Reading an antibody against a DUF86 protein, one substitution at a time

One arginine gives this site its character. It sits on a helix of the target, a DUF86 domain-containing protein from Cytophagales, and in the starting model four residues of the antibody's heavy chain gather around it. The binder is an antibody Fv, a heavy and a light variable domain. Every structure and every binding outcome described here is computed, not measured. Residues are numbered sequentially along each chain as shown.

Target: MYNTKNLSYICTMLECIEKIFIYSSNFDNVEDFIWANDQQNYNASWGLLLAIGEESKRLDIALKNEYPQIPWRNIAGMRNFLAHDYRGIDYDLVYEVINNNLPNLKEVLIEMVSKVDYDQSLLRDALDSPYYRHIQYLRNKLHD
Starting binder: VH: QVQLQQSDAELVKPGASVKISCKASGYTFAHREMHWVKQKPEQGLEWIGYIYPKDGDTKYNEKFKGKATLTADKSSSTAYMQLNSLTSEDSAVYFCKMKSLFYWGQGTTLTVSS VL: DIVMTQSQKFMSTSLGNRVSVTCKASQNIDFLLAWFQQKPGQSPKTLIYSASSRYSGVPDRFTGSGSGTDFTLTINNVQSEDLAEYFCQQYSSYLLTFGGGTKLEIK

A model of the two together, with the target as the first chain:
């Protein structure tokens, strides 16, 4: 069982992923997603991808090593692959990550919750918080 | 749904010029860099340059400055590459591609023959 | 320019075997490397991006590894449709450069 602090990192990453899905789910193609609402959906999703990358660095290395199918180095390096040149951003790569990498990461993060040592009250208190409103399905991990 | 459709193969004489087209669909043409790549069997792939269609800004590999001229027509969503003063060394397959890693045109074969 | 080197021009293998294609960069490119497959008469198709991330629709038997200067594309359980040429490309610089390619033959 892994240290309790990992629960916070997992929940934060899951909430970021769910928000990205909300912001991106109503679009059938990259162009509609990128340009919708004066780029509000894209800009919010981009920021959340960076947050996922930074949070993933805090997960115990041993826990990540149990899931080698997840490209943890690429996730942690999210800032580097998001170009710093305003025309250097690869919109298609961002869309690919959202649609084809984040679902796999979500499933692994949900499984990881079962490997973390935490009091039931800690998870319950987190899920009662407004900061984790989109990960309520984790209540299935509670014994009550 | 993104498609890059290139013009047909060309057979031309040394010293001539040729203009290869790349018609884009399925995205906002003006807001994406269009890149061009040359492929010869013995030399592999070489990056030629890009054009940003919104403002016509170009960047070239130094090797192709003076050889290639990149232009774009926003109204037709078509990028063009003109190759001048053709020699047998210019015989190759030429691809347009988006900056993204994922979308390539089908290629245009250029044969320069006396 | 960042020089990308694929030291093996040709590789030969049998169906079901494991094969590794290598690519070396002349300077550190972190993980900003892609692998392409090109079949005769076709344009390149993306297999791997960011050194190890599989593009959607690419079979699980294709895996990428490495960072910095040394990269490997591994094809497990080689299939007849894997007869192709394989290129690496760096995108650390706007001056894109490509490996010379590795042609895979299947006996």
């Amino acid at each position: 069982m892994y240290n309790t602090k990992n629960l916070s990192y997992i929940c934060t990453m899951l909430e970021c992923i769910e928000k990205i899905f909300i912001y991106s789910s109503n679009f059938d193609n990259v162009e509609d997603f990128i340009w919708a609402n004066d780029q509000q959906n894209y800009n919010a999703s981009w920021g959340l991808l960076l947050a996922i990358g930074e949070e993933s660095k805090r997960l115990d290395i041993a826990l990540k090593n149990e899931y080698p199918q997840i490209p943890w180095r690429n996730i942690a390096g999210m800032r580097n692959f998001l170009a710093h040149d305003y025309r250097g951003i690869d919109y298609d790569l961002v869309y690919e990550v959202i649609n084809n990498n984040l679902p796999n990461l979500k499933e692994v993060l949900i499984e990881m919750v079962s490997k973390v040592d935490y009091d039931q009250s800690l998870l319950r208190d987190a899920l009662d918080s407004p900061y984790y409103r989109h990960i309520q399905y984790l209540r299935n991990k509670l014994h009550d | 749904q993104v498609q890059l459709q290139q013009s047909d193969a060309e057979l031309v004489k040394p010293g001539a010029s040729v203009k290869i087209s790349c018609k884009a669909s399925g995205y906002t043409f003006a807001h994406r860099e269009m890149h061009w790549v040359k492929q010869k069997p013995e030399q592999g792939l070489e990056w030629i340059g890009y054009i940003y269609p919104k403002d016509g800004d170009t960047k070239y590999n130094e090797k192709f400055k003076g050889k290639a001229t990149l232009t774009a027509d926003k109204s037709s969503s078509t990028a063009y590459m003109q190759l001048n003063s053709l020699t047998s060394e210019d015989s190759a397959v030429y691809f347009c591609k988006m900056k993204s890693l994922f979308y390539w045109g089908q290629g245009t074969t250029l044969t320069v023959s006396s | 320019d960042i020089v990308m080197t694929q030291s093996q021009k040709f590789m030969s293998t049998s169906l079901g075997n494991r094969v590794s294609v290598t690519c070396k960069a002349s300077q550190n490119i972190d993980f900003l490397l892609a692998w392409f497959q090109q079949k005769p008469g076709q344009s390149p198709k993306t297999l791997i991006y960011s050194a190890s991330s599989r593009y959607s629709g690419v079979p699980d038997r294709f895996t990428g590894s490495g960072s910095g200067t040394d990269f490997t594309l591994t094809i497990n359980n080689v299939q007849s449709e894997d007869l192709a040429e394989y290129f690496c490309q760096q995108y650390s610089s706007y001056l894109l450069t490509f490996g010379g390619g590795t042609k895979l033959e299947i006996k």

That arginine is R87. In the starting design, heavy D55 and D57 form salt bridges with it, heavy Y52 lies against it, and heavy K99 hydrogen-bonds to its backbone. Around it the target offers acids (E31, D92, E96), greasy or aromatic surface (W35, F81, L93) and polar asparagines (N74, N80, N100, N101). The heavy chain covers E31, W35 and the stretch from R87 to E96. The light chain covers R73 to F81 and reaches across to L93, E96 and N101. Each trial below is compared with the baseline, meaning the best design so far, which at first is the starting design.

Trial 1 is heavy Y27->F + heavy S100->Y. In the baseline, Y27 in CDR-H1 rests on target E31, and S100 in CDR-H3 sits against D92. The annotation for this pair reads: probably a worse binder. The baseline stays. The new side chains have no pose reliable enough to read contacts from. One possible reason is size, since tyrosine is far bulkier than the serine it replaces, but the trial can't separate the two substitutions.

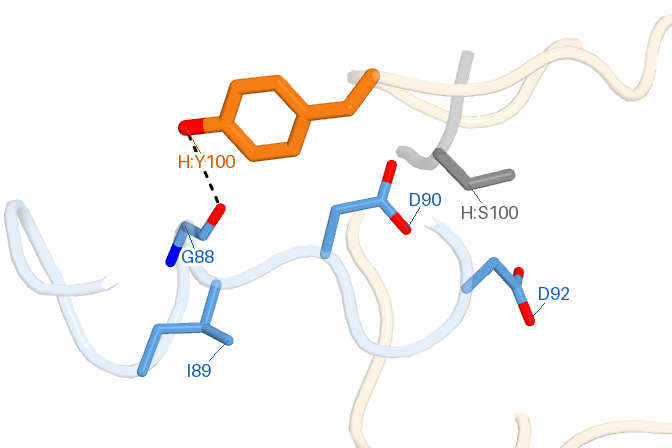
Close-up of heavy S100->Y near target residues G88, I89, D90 and D92, with the old side chain in gray, the new one in orange and the target in blue. Each close-up shows one of several predicted models, with close polar atoms joined by dashes; some don't hold up in repeat predictions, and the text doesn't count them.

Trial 2 is heavy R32->K + heavy F102->M. R32, in CDR-H1, forms salt bridges with target E31 and D92 and lies against Y91. F102, in CDR-H3, covers D92, L93 and E96. Introduce both substitutions and what you get is a predicted decline in binding, so the baseline is unchanged. The modelled pose is too uncertain to show what replaces those contacts. Lysine keeps the positive charge and methionine stays greasy, so charge and greasiness alone are perhaps not enough here, though the blame can't be divided.

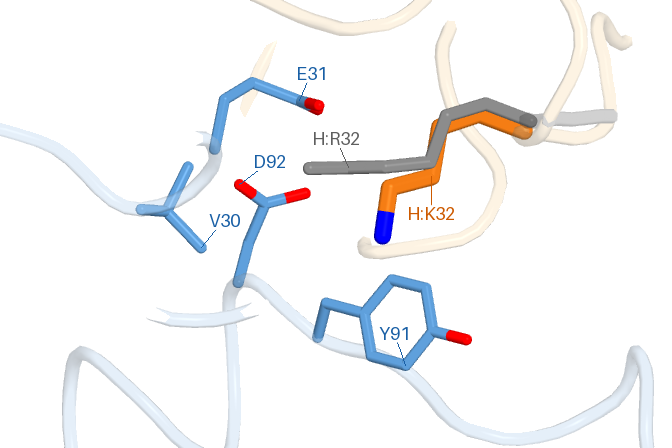
Close-up of heavy R32->K, laid onto the earlier design's pose, with target residues V30, E31, Y91 and D92.

Trial 3 is heavy L101->K + light F31->L. L101, in CDR-H3, has only a marginal contact with target D90, while F31, in CDR-L1, sits on G77 and F81. In simulations of the complex with the target, this double variant is predicted to bind less favorably than the baseline, which is kept. No new contacts can be read with confidence. Leucine lacks the aromatic ring that phenylalanine sets against F81, which may matter, but the lysine changed at the same time.

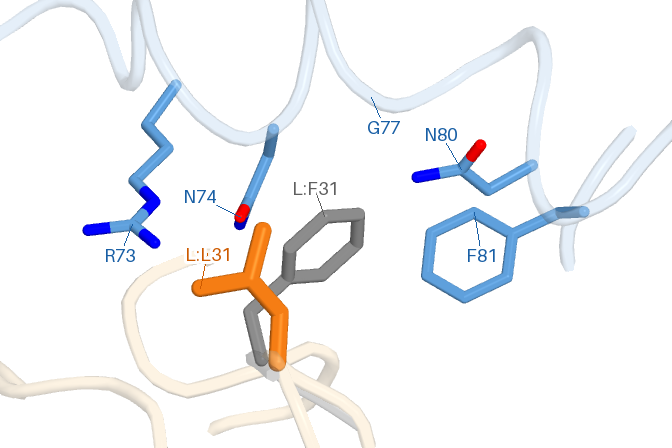
Close-up of light F31->L with target residues R73, N74, G77, N80 and F81.

Trial 4 is heavy Y27->N + light Y55->F. Y27 touches target E31, and Y55 in CDR-L2 touches E96. The predicted effect on binding is neutral, and the baseline stays. Both new side chains keep their predecessors' contacts. Nearby, heavy T28 loses its hydrogen bonds to E31 and settles against W35 instead. That exchange may be why the result is level.

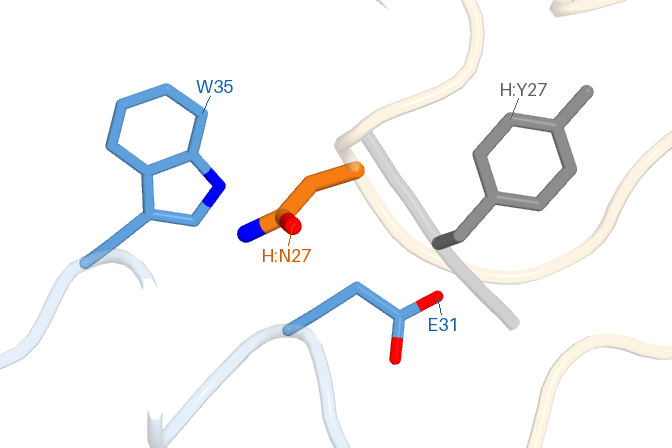
Close-up of heavy Y27->N with target residues E31 and W35.

Trial 5 is heavy H31->Y + heavy F102->Y. H31, in CDR-H1, lies against target W35, and F102 covers D92, L93 and E96. Predicted binding after this pair remains comparable, so neither substitution is carried forward. Y31 still meets W35, and heavy T28 gains a hydrogen bond to it. Y102, however, has no lasting contact with the target. Gains around W35 may offset that loss, but this is only an inference.

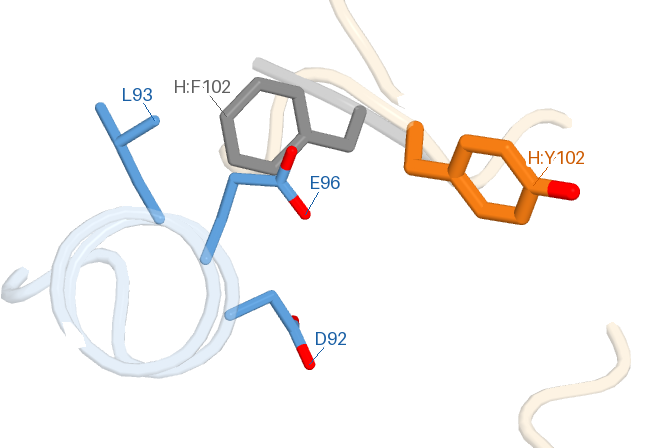
Close-up of heavy F102->Y with target residues D92, L93 and E96.

Trial 6 is heavy R32->E + light D30->F. R32 holds its salt bridges to target E31 and D92. D30, in CDR-L1, has a salt bridge with R73 and a hydrogen bond to N80. The annotation: probably a worse binder. The baseline holds. The pose is not dependable enough to list new contacts, but the charges suggest a reason: glutamate would put a negative charge where the target is already negative, and phenylalanine can't pair with R73.

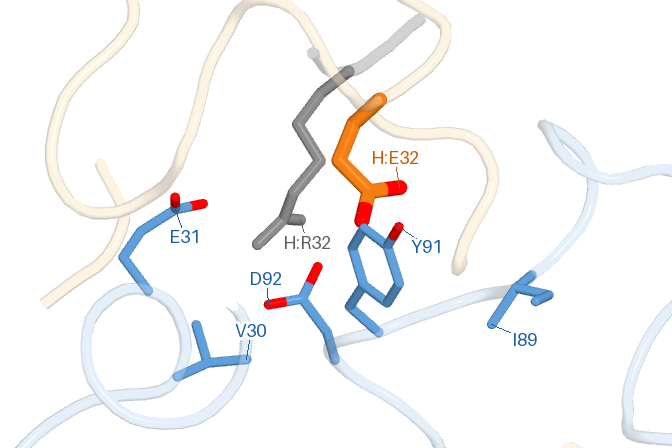
Close-up of heavy R32->E, laid onto the earlier design's pose, with target residues V30, E31, I89, Y91 and D92.

Trial 7 is heavy Y27->I + light S53->A. Y27 rests on target E31, and S53 in CDR-L2 hydrogen-bonds to N74. Introduce the pair and what you get is no predicted shift in binding, and the baseline remains. I27 only grazes E31, and A53 loses the bond to N74, keeping a faint contact with N101. Heavy T28 picks up both a hydrogen bond and packing against W35, which may make up the difference.

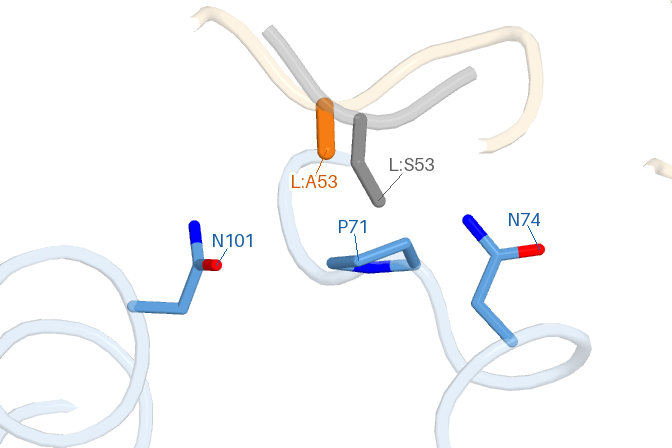
Close-up of light S53->A with target residues P71, N74 and N101.

Trial 8 is heavy R32->L on its own, at the residue that bridges target E31 and D92 and lies against Y91. In simulations of the complex, the variant is predicted to bind less favorably than the baseline, which stays. Its new contacts can't be assigned with confidence. With nothing else changed, the decline belongs to this position, and the likely reason is charge: leucine can't form a salt bridge with either acid.

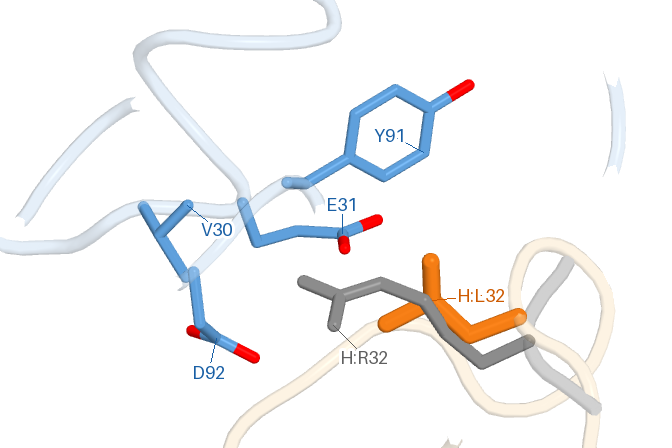
Close-up of heavy R32->L with target residues V30, E31, Y91 and D92.

Trial 9 is light S50->Q, also alone. S50, in CDR-L2, makes a hydrogen bond to target N74 through its backbone. The predicted effect on binding is positive, and large. This variant becomes the new baseline. Q50 keeps the backbone bond to N74. The other gains lie elsewhere: heavy L101 and light Y91 now pack against L93, and light Y49 hydrogen-bonds to E96. Glutamine's longer polar side chain may help the two surfaces settle together, but the contacts don't show how.

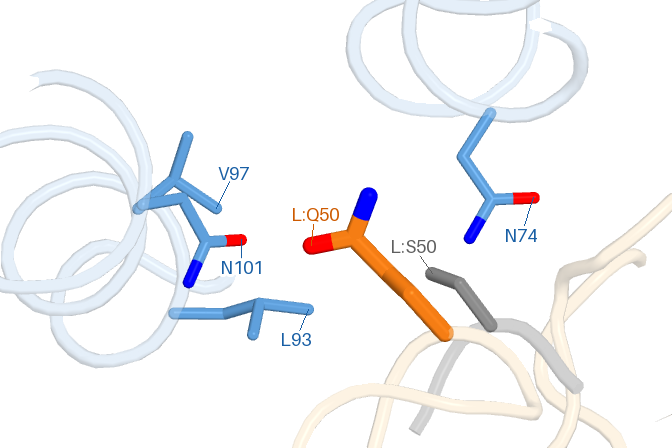
Close-up of light S50->Q with target residues N74, L93, V97 and N101.

Trial 10 is heavy Y103->V + light S52->H, made on the Q50 design. Y103, in CDR-H3, lies against target D92, and S52, in CDR-L2, has slight contact with P71 and N74. Predicted binding deteriorates sharply, and the baseline is kept. The model offers no trustworthy view of the new contacts. Valine gives up an aromatic ring and histidine is bulkier than serine. Either could contribute, and the trial doesn't say which.

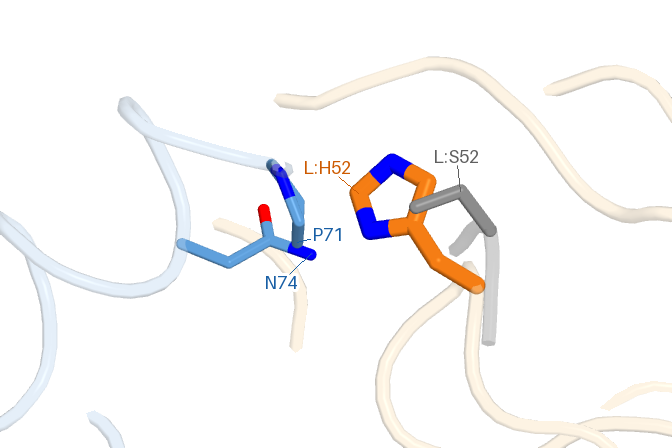
Close-up of light S52->H, laid onto the earlier design's pose, with target residues P71 and N74.

Trial 11 is heavy Y52->L + heavy F102->N. Y52, in CDR-H2, lies against target R87, while F102 covers D92, L93 and E96. The annotation: probably a much worse binder. Nothing is carried forward. The new contacts are too uncertain to describe. Both substitutions remove an aromatic ring, and asparagine is a small, polar stand-in for a side chain that meets L93. That is a plausible reason for the loss, shared between the two.

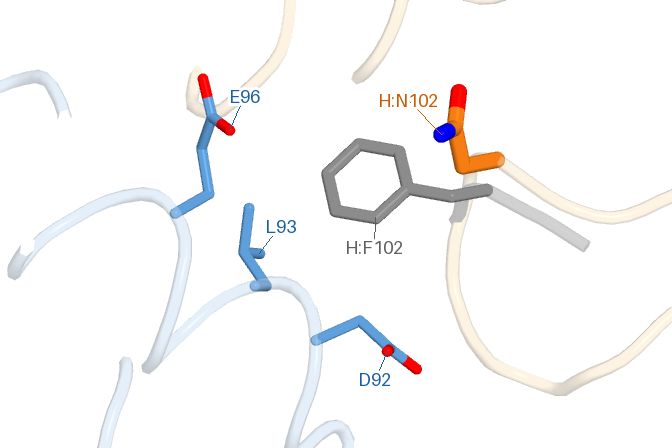
Close-up of heavy F102->N with target residues D92, L93 and E96.

Trial 12 is heavy Y27->H, a single substitution at the residue resting on target E31. Introduce it and what you get is a predicted decline in binding, so the baseline stands. H27 still touches E31, and there are gains: heavy T28 packs against E31, light S53 hydrogen-bonds to N74, and the backbone of light R54 bonds to N100. But heavy R32 loses its contact with Y91, and heavy K99 its contact with G88. Those losses may outweigh the gains.

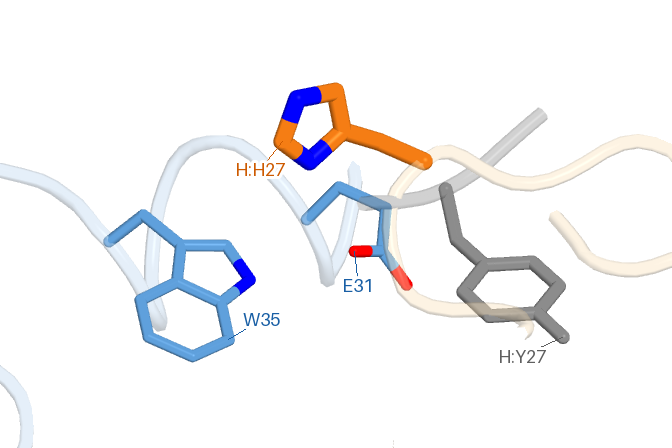
Close-up of heavy Y27->H with target residues E31 and W35.

Trial 13 is heavy E33->L + light Y94->L. E33, in CDR-H1, is a negative charge close to another, target D85. Y94, in CDR-L3, has no lasting contact with the target. In simulations of the complex, this variant is predicted to bind more favorably than the baseline, and it takes over that role. L33 now packs against R87, L94 makes slight contact with D85 and G88, heavy T28 hydrogen-bonds to W35, and light Q50 reaches F81. The D55 salt bridge to R87 is lost. Relief of the repulsion between E33 and D85 is a likely reason, though L94 may share in it.

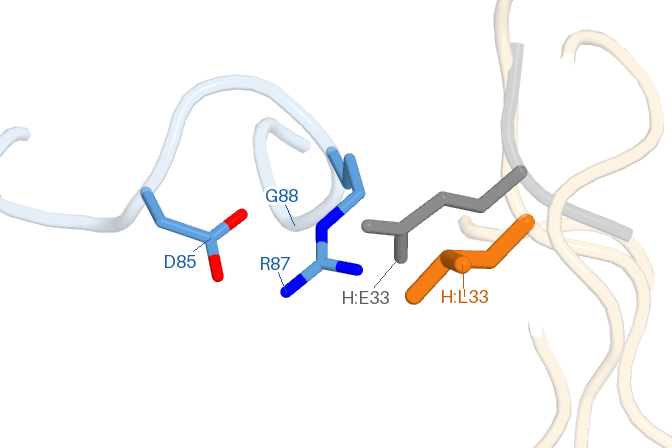
Close-up of heavy E33->L with target residues D85, R87 and G88.

Trial 14 is heavy H31->E + heavy K99->N. H31 lies against target W35, and K99, in CDR-H3, against G88. The predicted effect on binding is positive, and both substitutions join the baseline. E31 of the heavy chain keeps the contact with W35. N99 hydrogen-bonds to the backbone of G88 and I89, and light L94 now packs against G88, while Q50 lets go of F81. The new polar bonds from N99 are a reasonable explanation, but the glutamate can't be ruled out as a contributor.

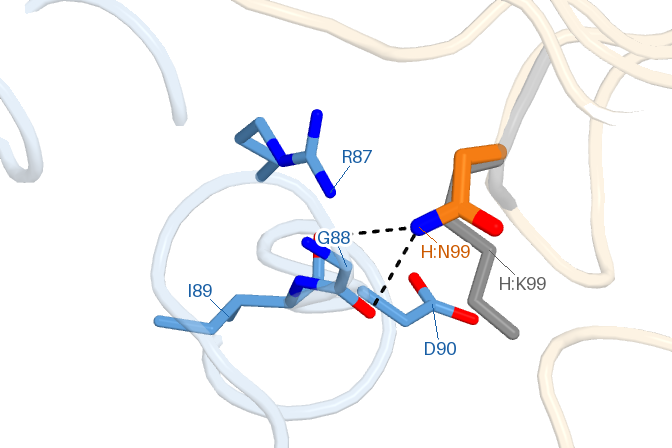
Close-up of heavy K99->N with target residues R87, G88, I89 and D90.

Trial 15 is heavy Y27->K, alone, again at the residue resting on target E31. Predicted binding deteriorates, and the baseline is retained. K27 touches E31 through a backbone hydrogen bond, with no salt bridge from its charged side chain. Heavy T28 packs against E31 and heavy Y103 gains a hydrogen bond to D92. These contacts don't explain the decline.

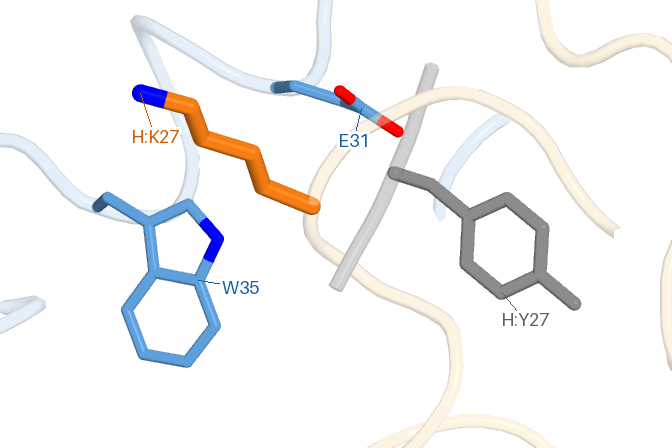
Close-up of heavy Y27->K, with the old binder laid onto the new pose, and target residues E31 and W35.

Trial 16 is light S53->P, alone. In the current baseline S53 has only slight contact with target N101. The annotation: probably a neutral change. The baseline is not replaced. P53 lightly touches N74 and N101. With so little contact before or after, there is probably little here to win or lose.

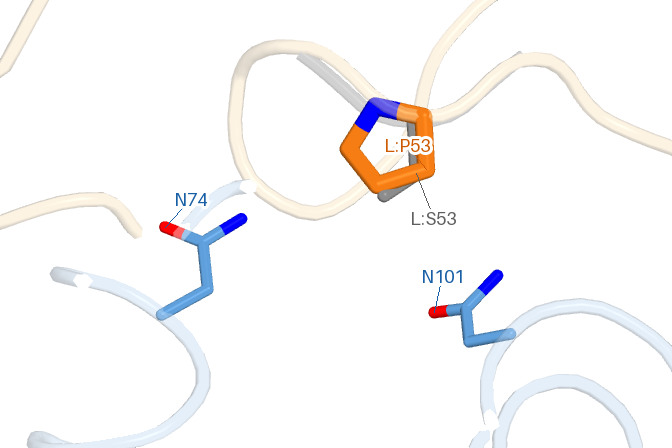
Close-up of light S53->P with target residues N74 and N101.

Trial 17 is light F31->L + light Y91->R. F31 covers target N74, G77 and F81, and Y91, in CDR-L3, lies against L93. Introduce the pair and what you get is a predicted decline in binding, so the baseline stays. L31 shifts to R73 and N74, and R91 only skims H84 and D90. Heavy N99 and light Q50 gain contacts, but heavy S100 leaves D92, light Y49 loses its hydrogen bond to E96, and light S67 leaves R73. A charged arginine is a poor match for greasy L93, which may be part of the reason.

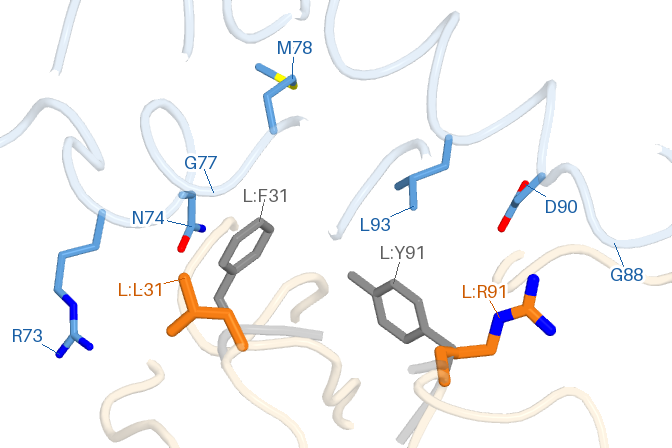
Close-up of light F31->L + light Y91->R with target residues R73, N74, G77, M78, G88, D90 and L93.

The best design overall is therefore the baseline that stood after trial 14. It carries heavy H31->E, E33->L and K99->N with light S50->Q and Y94->L, and it is predicted to bind far better than the start. Its modelled interface deserves moderate confidence.

Final binder: VH: QVQLQQSDAELVKPGASVKISCKASGYTFAERLMHWVKQKPEQGLEWIGYIYPKDGDTKYNEKFKGKATLTADKSSSTAYMQLNSLTSEDSAVYFCKMNSLFYWGQGTTLTVSS VL: DIVMTQSQKFMSTSLGNRVSVTCKASQNIDFLLAWFQQKPGQSPKTLIYQASSRYSGVPDRFTGSGSGTDFTLTINNVQSEDLAEYFCQQYSSLLLTFGGGTKLEIK

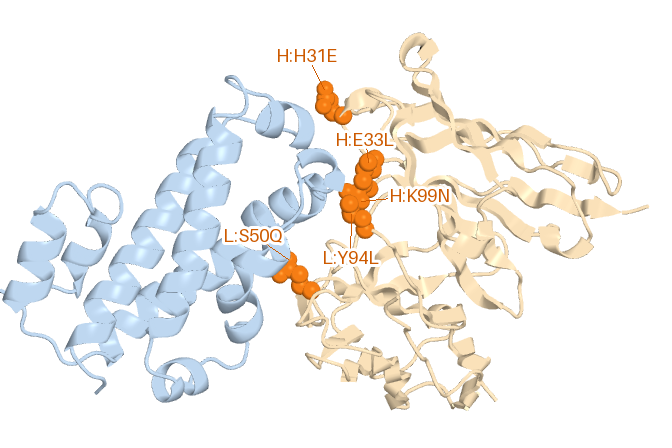
The whole final complex, with the target in pale blue, the binder in pale orange and the side chains that differ from the start as orange spheres.

What does this target want from a binder? The clearest demand in the predictions is for arginine at heavy 32, between target E31 and D92. Leucine alone is worse there, and lysine and glutamate also lose, though each came with a partner. Next to it, heavy 33 should avoid a negative charge near D85. Leucine seems to suit it, with the caveat that light Y94->L arrived in the same trial.

Around R87, the final model keeps heavy D57 as a salt bridge and Y52 as an aromatic neighbor. Heavy 99 appears to favor a small polar side chain that can bond to the backbone of G88 and I89, although heavy H31->E shares that credit. At heavy 102, the predictions lean toward an aromatic: tyrosine came out level, while methionine and asparagine were in losing pairs. Heavy Y103, beside D92, is also best left aromatic on the thin evidence of one paired trial.

On the light chain, glutamine at 50 is the best supported gain, because it was tested alone. Phenylalanine at 31 is worth keeping over G77 and F81, since leucine was in a losing pair both times, and a greasy or aromatic residue at 91 looks safer than a charge against L93. Position 53 is forgiving: proline alone changed little, and alanine was in a level pair.

Heavy 27 resists a simple rule. Histidine and lysine are each predicted to be worse alone, while asparagine and isoleucine came out level in pairs on the starting design. Keeping tyrosine there is the cautious choice, and a positive charge aimed at target E31 is no shortcut. Overall, the predictions favor matching charge at R32, keeping greasy and aromatic cover over F81 and L93, and not setting acid against acid.